Side-chain substitutions in a nanobody designed against a DUF1566 domain-containing protein

The site considered here, on a DUF1566 domain-containing protein from a Xanthomonadales bacterium, poses a problem of mixed chemistry. Its strands display tyrosines and other largely nonpolar side chains, while the adjoining loops mix leucines with amides and charged groups. A binder has to cover the nonpolar surface without leaving polar groups buried and unpaired. All structures and binding effects described here are computational estimates, untested by experiment.

Target sequence: MTLSIRNLRFAPALALLAASGWVCAQSSEPRFQDYNDGTVKDNQTGLTWAAEDNGNDIDWPKAQQYCQSKGAGWRLPNVNELLRLYNTEPDDTQECVGLLTCKITPKIKVSGLTMWSAEQNTSSEAWYVYFNDGQQYAYSVSSTQGKRALCVK

Starting nanobody (VHH) sequence: QVQLQESGGGLVQAGGSLRLSCAASERISSFFAMGWFRQGPGKEREFAAAIILNTGNTYYADSVKGRFTISRDNDKNTVYLQMNSLKPDDTAVYYCAATDKKDPPAAVYESGMDYWGQGTQVTVSS

The two are predicted to dock like this:
């Protein structure tokens, strides 16, 4: 009790941040905010992500329909929007397929390595991002294996 | 007809090393990717390592990362798995596999592989 909870050298710093937070709360927010309503806000880009992918293998046309069915403004991301999610913070990892790791915030739950983008490479191929290595690849729009829809608005 | 033949399995003490080889009946450069899967006692067959043959990019299961290294020798039509710091949990039948699917995710799923070897037993004693 003689202990120094009072001065909490950190408490003055925390209090200053809290006071700044009341006045400048927006500037101190984390990169990703989980609103616990099925969405996650990326405060750096202003985009709102679904908190989960679609959970199952899906081809490119159905991935587009899946995101559109979530409501007005929901869509597949473009490639750059997906790449902006890759490896953005320390410990920004989760197990996504078997024994493999995806480098994406755990606040956005993924069940596969590969997220379709809205962009086509050709009439028969679309781009995706592979969240184990952070690279973009193009493959048949009819491919389903390991492919997921992660929606954004 | 593509054939894959594993070799180099055996009994080794914990902390030891083994190198597995997988010889292909065709030039390995004709495949998109090759890799290794393993099946431990009472377990499902699981991904261990893969290499994309035109780029050399490699992928590893978290359980073997840092201890196992996949490599290739195009002239010998062979892919290798160097296994270091072996643990009893590494005891398994190790299968070589290859895929023609030009899609990197296919190399890490059992169902993405088009060709399989017969397997070689690795036993790590405590």
């Amino acid at each position: 009790m003689t202990l120094s909870i009072r001065n909490l050298r950190f408490a003055p710093a925390l209090a200053l941040l809290a006071a700044s937070g009341w006045v400048c709360a927006q500037s101190s927010e984390p990169r990703f905010q989980d609103y616990n309503d099925g969405t996650v806000k990326d405060n750096q880009t202003g985009l709102t992500w679904a908190a989960e992918d679609n959970g199952n293998d899906i081809d490119w046309p159905k991935a587009q329909q899946y995101c559109q069915s979530k409501g007005a403004g929901w869509r597949l991301p473009n490639v750059n929007e997906l790449l902006r999610l890759y490896n953005t913070e320390p410990d920004d990892t989760q197990e996504c397929v078997g024994l493999l790791t995806c480098k994406i915030t755990p606040k956005i739950k993924v069940s596969g390595l590969t997220m379709w983008s809205a962009e086509q490479n050709t009439s028969s191929e679309a781009w995706y991002v592979y969240f184990n290595d952070g690279q973009q690849y193009a493959y048949s729009v009819s491919s389903t294996q390991g492919k997921r829809a992660l929606c954004v608005k | 007809q593509v054939q894959l033949q594993e070799s180099g399995g055996g009994l080794v003490q914990a902390g030891g090393s083994l190198r597995l080889s997988c010889a292909a009946s065709e030039r390995i450069s004709s495949f998109f990717a090759m890799g290794w899967f393993r099946q431990g006692p009472g377990k499902e067959r699981e991904f261990a390592a893969a290499i994309i043959l035109n780029t050399g990019n490699t992928y590893y299961a978290d359980s073997v990362k840092g201890r196992f290294t996949i490599s290739r020798d195009n002239d010998k039509n062979t892919v290798y798995l160097q296994m270091n710091s072996l643990k009893p949990d590494d005891t398994a039948v190790y299968y070589c596999a290859a895929t023609d699917k030009k899609d990197p995710p296919a190399a890490v799923y059992e169902s993405g592989m088009d060709y399989w070897g017969q397997g070689t037993q690795v036993t790590v004693s405590s």

Numbering is sequential along each chain and follows no antibody scheme. In the starting model, the binder's CDR3 loop lies across target Tyr128, Tyr130, Tyr137 and Tyr139 and reaches the loop carrying Gln145 and Lys147. Binder Tyr59, in CDR2, meets target Tyr130 and Asp133, while framework residues contact target Leu99, Leu100 and Thr101. Every substitution is in the binder, and each round is compared with the current lead, initially the starting design.

Round 1 introduces Asp103Asn in CDR3, and the variant ranks lower. The original aspartate forms a salt bridge with target Lys147, hydrogen-bonds to Tyr128 and rests against Tyr139. The variant cannot be placed reliably, but because asparagine keeps the shape and removes the charge, loss of the salt bridge is a likely cause.

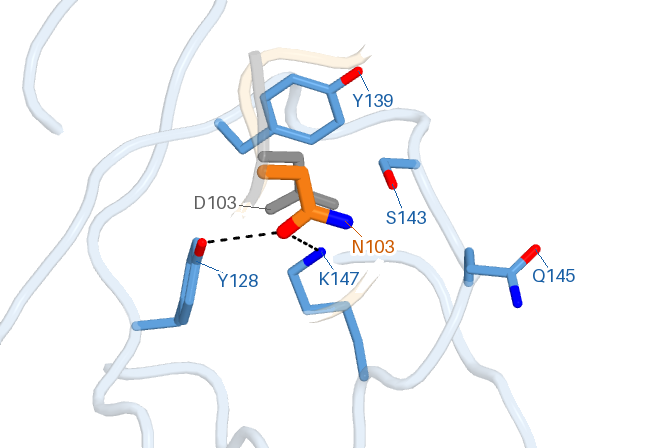
Asp103Asn is shown near target Tyr128, Tyr139 and Lys147, with the old side chain gray, the new one orange and target residues blue. Dashes in these pictures mark polar contacts in a single prediction; the text counts only contacts that most of the models share.

In round 2, Asp103Trp is strongly disfavored by the calculation. No dependable binding geometry emerges. An indole cannot replace the carboxylate as a charge partner for target Lys147, and its bulk may also be hard to accommodate beside Tyr128 and Tyr139.

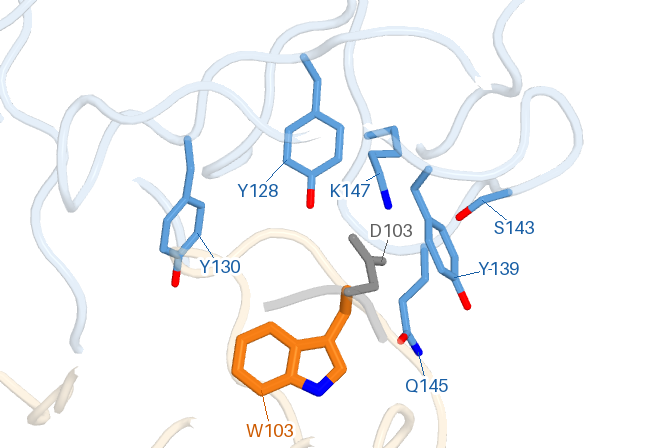
Asp103Trp is overlaid on the earlier pose beside target Tyr128, Tyr139 and Lys147.

Round 3 tests Ser111Arg in CDR3, which ranks about level with the current lead and is not kept. Serine hydrogen-bonds to target Gln145. Arginine bonds to that residue through its backbone and adds a salt bridge to target Asp57, whose benefit may be offset by the cost of desolvating and ordering a long side chain.

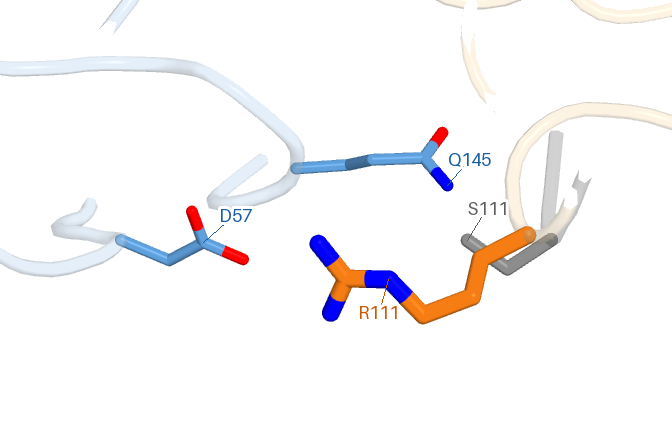
Ser111Arg is shown with target Asp57 and Gln145.

With Lys101Leu in round 4, predicted binding is weaker. This CDR3 lysine only grazes target Tyr139, and the variant's placement is uncertain, so the contacts do not explain the decline.

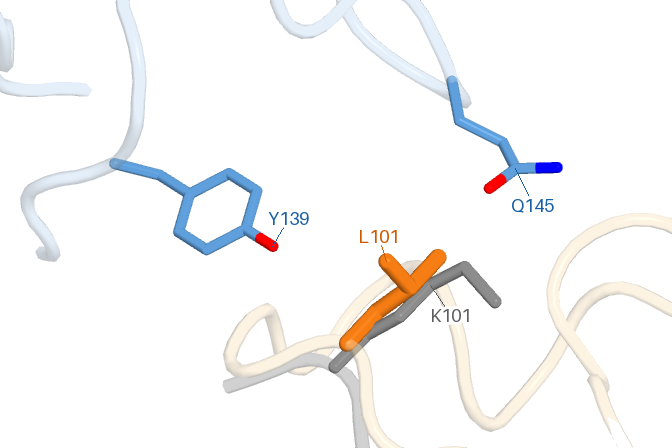
Lys101Leu appears beside target Tyr139 and Gln145.

Round 5 combines Asp103Trp, Pro104Gln and Ser111Thr, and the design ranks far lower. The replaced residues include the partners of target Lys147, Tyr137 and Gln145, respectively, and the new contacts are unresolved. Asp103Trp causes a large drop alone and could suffice here, leaving the effects of the other two unknown.

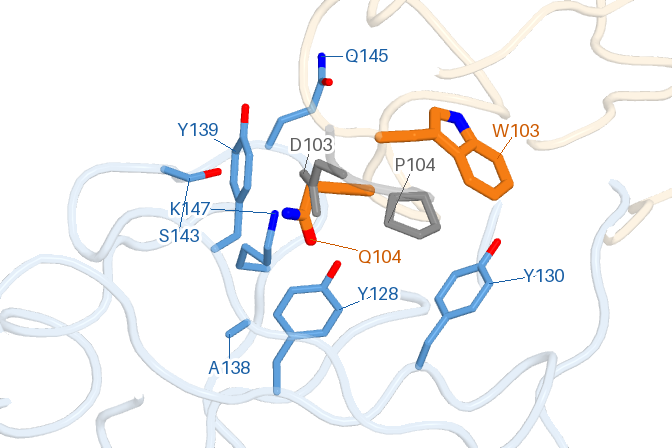
Asp103Trp and Pro104Gln are superimposed on the earlier pose near target Tyr128, Tyr130, Tyr139 and Lys147.

Gly112Arg, in round 6, underperforms in silico. The CDR3 glycine makes only marginal contact with target Gln145, and the arginine variant has no trustworthy model. A long, charged side chain may crowd this edge of the interface or alter the loop's shape.

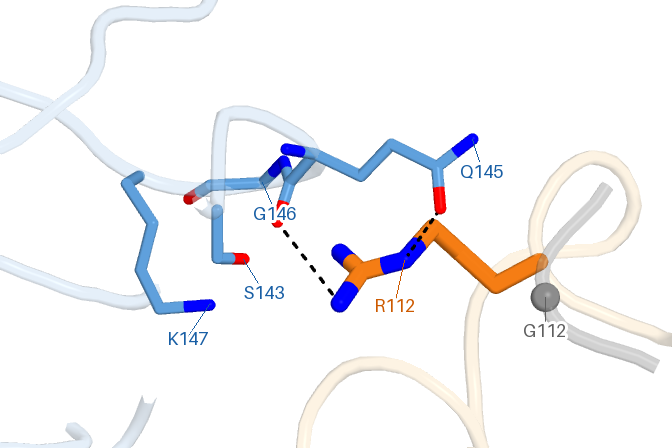
Gly112Arg is drawn with target Ser143, Gln145, Gly146 and Lys147.

Round 7 brings together Pro104Val, Pro105Tyr and Gly112Val, a set predicted to destabilize the complex. In the current lead, Pro104 lies against target Tyr137, and Pro105 against Tyr128 and Tyr130. The variant's arrangement is uncertain. Replacing two prolines and a glycine could change the backbone preferences of CDR3, but no single substitution can be blamed.

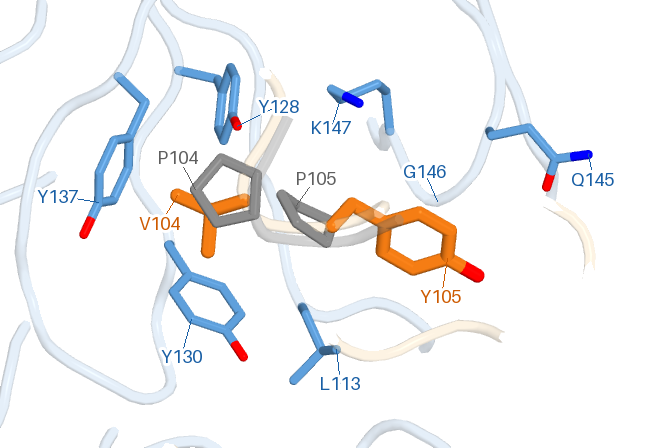
Pro104Val and Pro105Tyr are shown among target Tyr128, Tyr130 and Tyr137.

In round 8, Asp103Ile gives much weaker predicted binding. The model offers no reliable contacts, but isoleucine can form neither the salt bridge to target Lys147 nor a side-chain hydrogen bond to Tyr128. The milder penalty for asparagine suggests that a small polar group preserves part of what aspartate supplies.

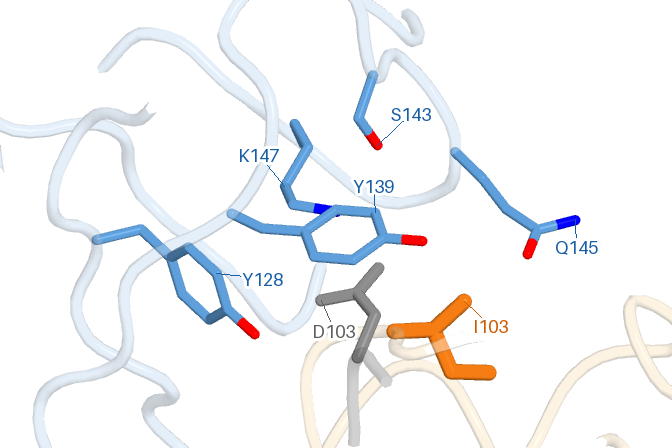
Asp103Ile is laid onto the earlier pose with target Tyr128, Tyr139 and Lys147.

Round 9 makes the substitution Pro104Ser, which ranks far lower. Proline restrains the loop and presents a nonpolar ring to target Tyr137. Serine is more flexible and more polar, and without a credible model of the complex either property could be responsible.

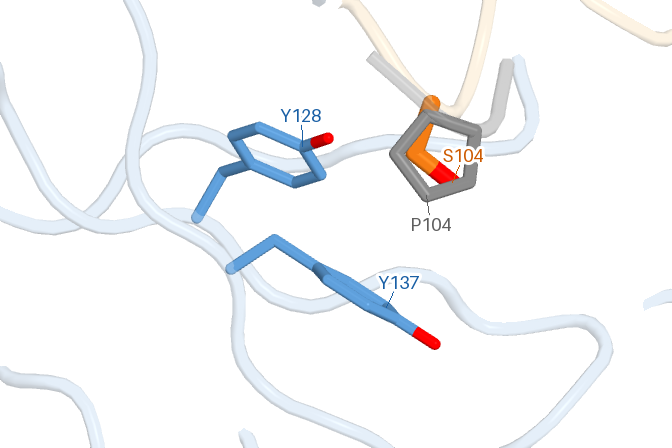
Pro104Ser appears with target Tyr128 and Tyr137.

Pro104Ala, in round 10, leaves predicted binding essentially unchanged, and proline stays. Alanine keeps the contact with target Tyr137, adds one with Tyr130 and hydrogen-bonds through its backbone to Tyr128. Binder Tyr59 also gains a hydrogen bond to target Tyr137. The proline ring thus seems dispensable, which points toward polarity as serine's liability.

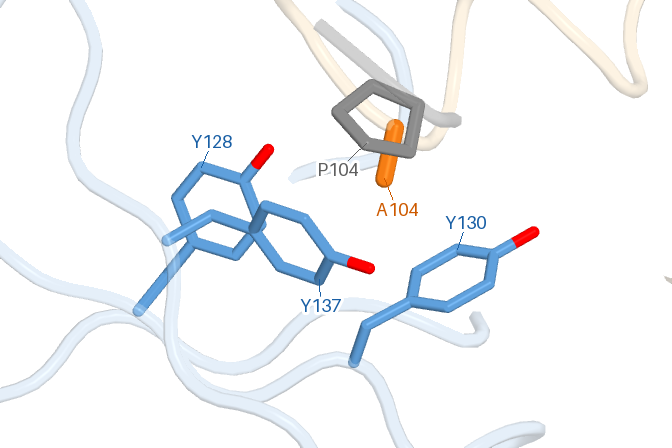
Pro104Ala is shown beside target Tyr128, Tyr130 and Tyr137.

Round 11 tests Pro105Asn, which ranks higher and becomes the current lead. Where proline lay against target Tyr128 and Tyr130, asparagine hydrogen-bonds to Thr114 and the backbone of Gln145 and sits against Gly146. Binder Pro104 now reaches target Tyr130, and binder Asp62 meets target Leu100. The gain may come from the new polar contacts, from freeing the backbone, or from both.

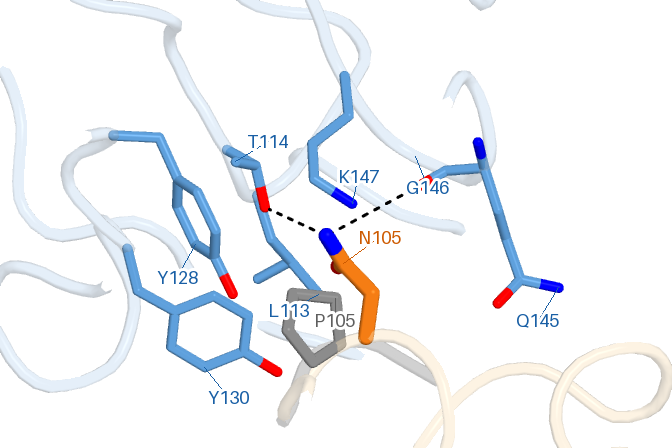
Pro105Asn is drawn among target Thr114, Tyr128, Tyr130, Gln145 and Gly146.

Round 12 applies Lys101Leu to the new lead, and the calculation again disfavors it. Both side chains merely brush target Tyr139, and binder Asn105 even gains contact with target Tyr130. The interface therefore gives no explanation, although the lysine may matter through its charge or its effect on the loop.

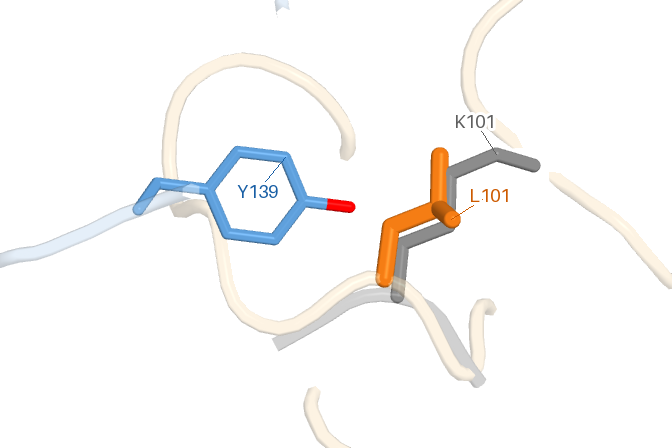
Lys101Leu is shown next to target Tyr139.

In round 13, the CDR2 substitution Asn57Gln outperforms the current lead in silico and is carried forward. Asparagine has no persistent contact with the target, whereas glutamine, longer by a methylene group, just reaches target Asp133. So faint a contact does not clearly account for the gain.

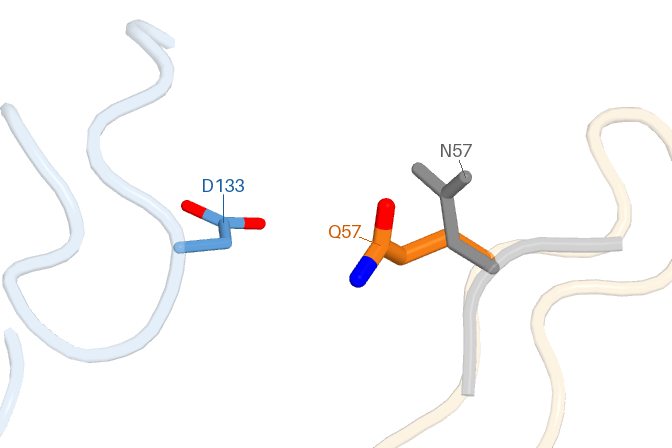
Asn57Gln appears with target Asp133.

Round 14 combines Tyr59Lys, Asn105Ile and Gly112Ser. Predicted binding is stronger, and all three enter the current lead. Binder Lys59 gives up the tyrosine's contacts with target Asp133, but lies along Tyr130 and Tyr137 and keeps the hydrogen bond to Tyr137. Binder Ile105 trades the asparagine's hydrogen bonds for packing against target Thr114, Tyr128 and Tyr130, with a backbone hydrogen bond to Tyr128. Binder Ser112 turns a glancing contact with target Gln145 into a hydrogen bond.

The rest of the interface also adjusts. Binder Asp62 and Asp103 gain hydrogen bonds to target Asn132 and Ser143, respectively, and binder Tyr109 settles against target Leu113. Binder Glu46 loses its contact with target Leu99, while Asp62 loses its backbone hydrogen bond to Leu99 and its packing with Leu100. Better coverage of the tyrosines and added polar contacts are plausible reasons for the gain, but the credit cannot be divided among the substitutions.

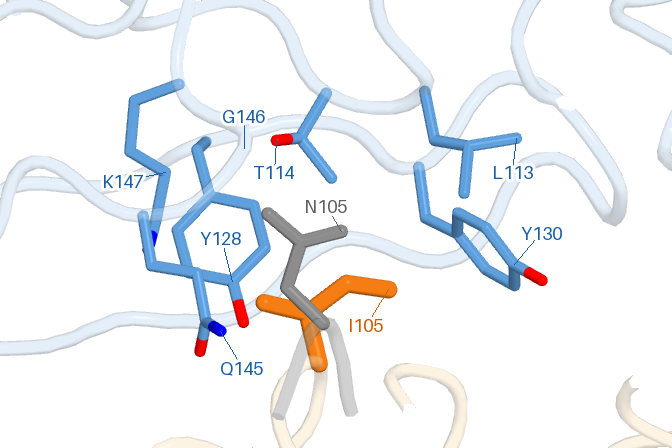
Asn105Ile is shown among target Leu113, Thr114, Tyr128 and Tyr130.

Pro104Ile, in round 15, is predicted to destabilize the complex. Isoleucine still meets target Tyr137, and binder Val108 gains contact with target Leu100. However, binder Lys59 no longer packs against Tyr137, and binder Asp103 loses its hydrogen bond to target Ser143. Since alanine is tolerated here, the larger, branched side chain probably disturbs its neighbors.

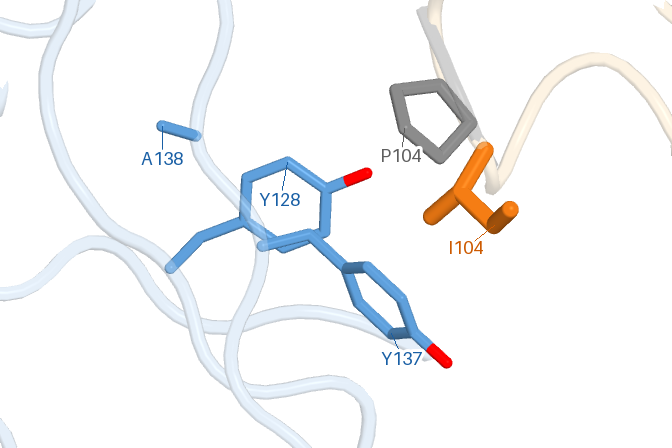
Pro104Ile is drawn beside target Tyr128, Tyr137 and Ala138.

Round 16 introduces Lys102Val, Asp103Leu and Ile105His, and the design underperforms by a wide margin in silico. Its binding geometry is unresolved. Binder Lys102 only skims target Tyr139, whereas Asp103 and Ile105 are closely engaged. Losing the charge partner of target Lys147 fits the earlier results at position 103, though the other substitutions may contribute.

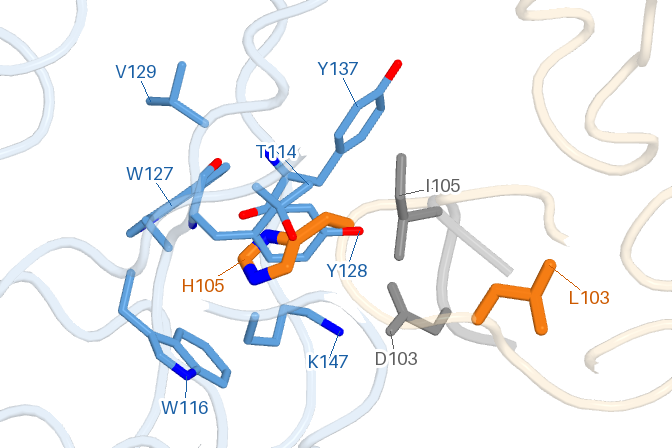
Asp103Leu and Ile105His are overlaid on the earlier pose near target Thr114, Tyr128, Tyr137 and Lys147.

In round 17, Ser111Thr is neither favored nor disfavored by the calculation, so serine remains. The hydrogen bond to target Gln145 fades to a slight contact, while binder Val108 gains packing against target Leu100. These changes may cancel, or the hydrogen bond may simply contribute little.

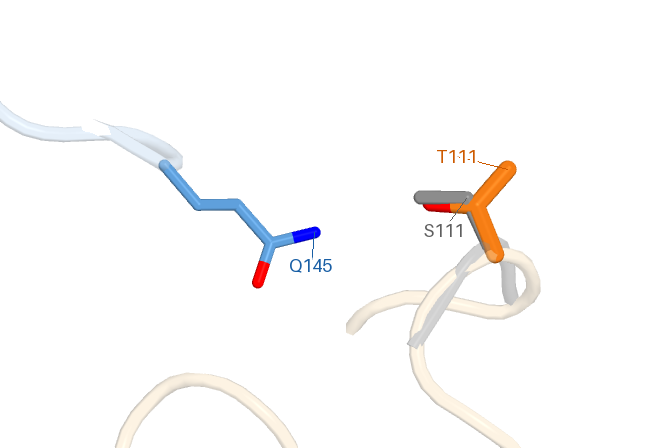
Ser111Thr appears next to target Gln145.

Round 18 tests Ile105Gly, which ranks lower. Glycine keeps the backbone hydrogen bond to target Tyr128 but loses the packing against Thr114, Tyr128 and Tyr130. Binder Asp103 also loses its bond to target Ser143, although binder Val108 gains contact with target Leu100. The isoleucine side chain therefore appears to contribute something that the backbone alone cannot.

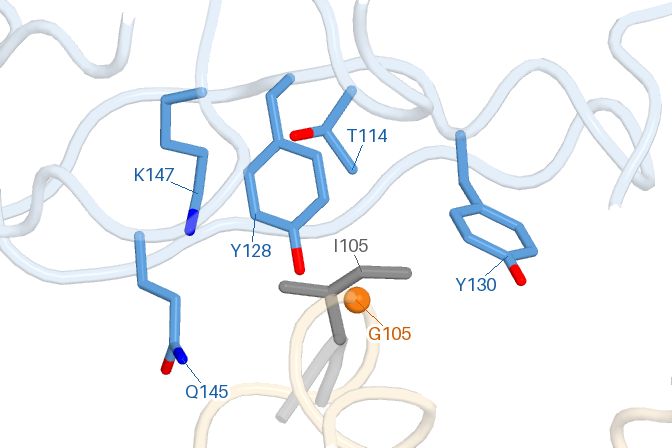
Ile105Gly is shown with target Thr114, Tyr128 and Tyr130.

The best design overall is the lead from round 14, which ranks far higher than the starting nanobody. It differs from the start by Asn57Gln, Tyr59Lys, Pro105Ile (by way of asparagine) and Gly112Ser, and its interface is predicted with moderate confidence.

Final sequence: QVQLQESGGGLVQAGGSLRLSCAASERISSFFAMGWFRQGPGKEREFAAAIILNTGQTKYADSVKGRFTISRDNDKNTVYLQMNSLKPDDTAVYYCAATDKKDPIAAVYESSMDYWGQGTQVTVSS

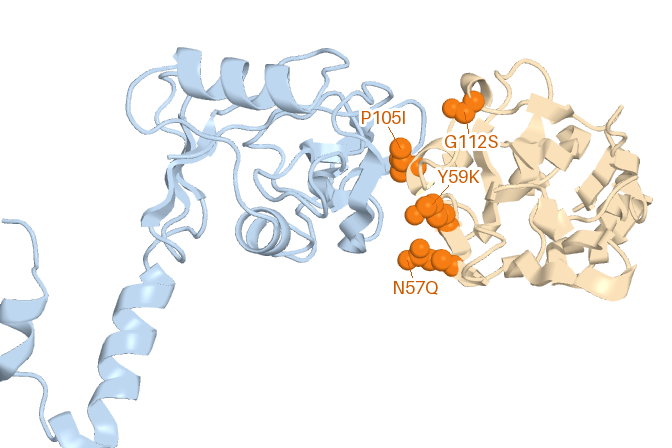
The whole final complex is shown with the target pale blue, the binder pale orange and the side chains that differ from the start as orange spheres.

The predictions favor an interface built around binder positions 103 to 105. Aspartate is preferred at 103, where it pairs with target Lys147 and hydrogen-bonds to Tyr128 and Ser143. Position 104 suits a compact nonpolar residue, proline or alanine, against target Tyr137. At 105, asparagine improves on proline, and the best design uses isoleucine to cover target Thr114, Tyr128 and Tyr130.

Around this core, the favored design places Gln57 and Lys59 against target Tyr137 and Ser112 at target Gln145, although Lys59 and Ser112 are supported only as part of a combination. Position 111 accepts serine, threonine or arginine with little predicted difference. Binder Phe47, Asp62 and Tyr109 add contacts with target Leu100, Thr101 and Leu113, respectively, but are never varied. The calculations argue against removing the charge at 103, placing serine or a bulky branched residue at 104, stripping the side chain from 105, or introducing leucine at 101 or arginine at 112.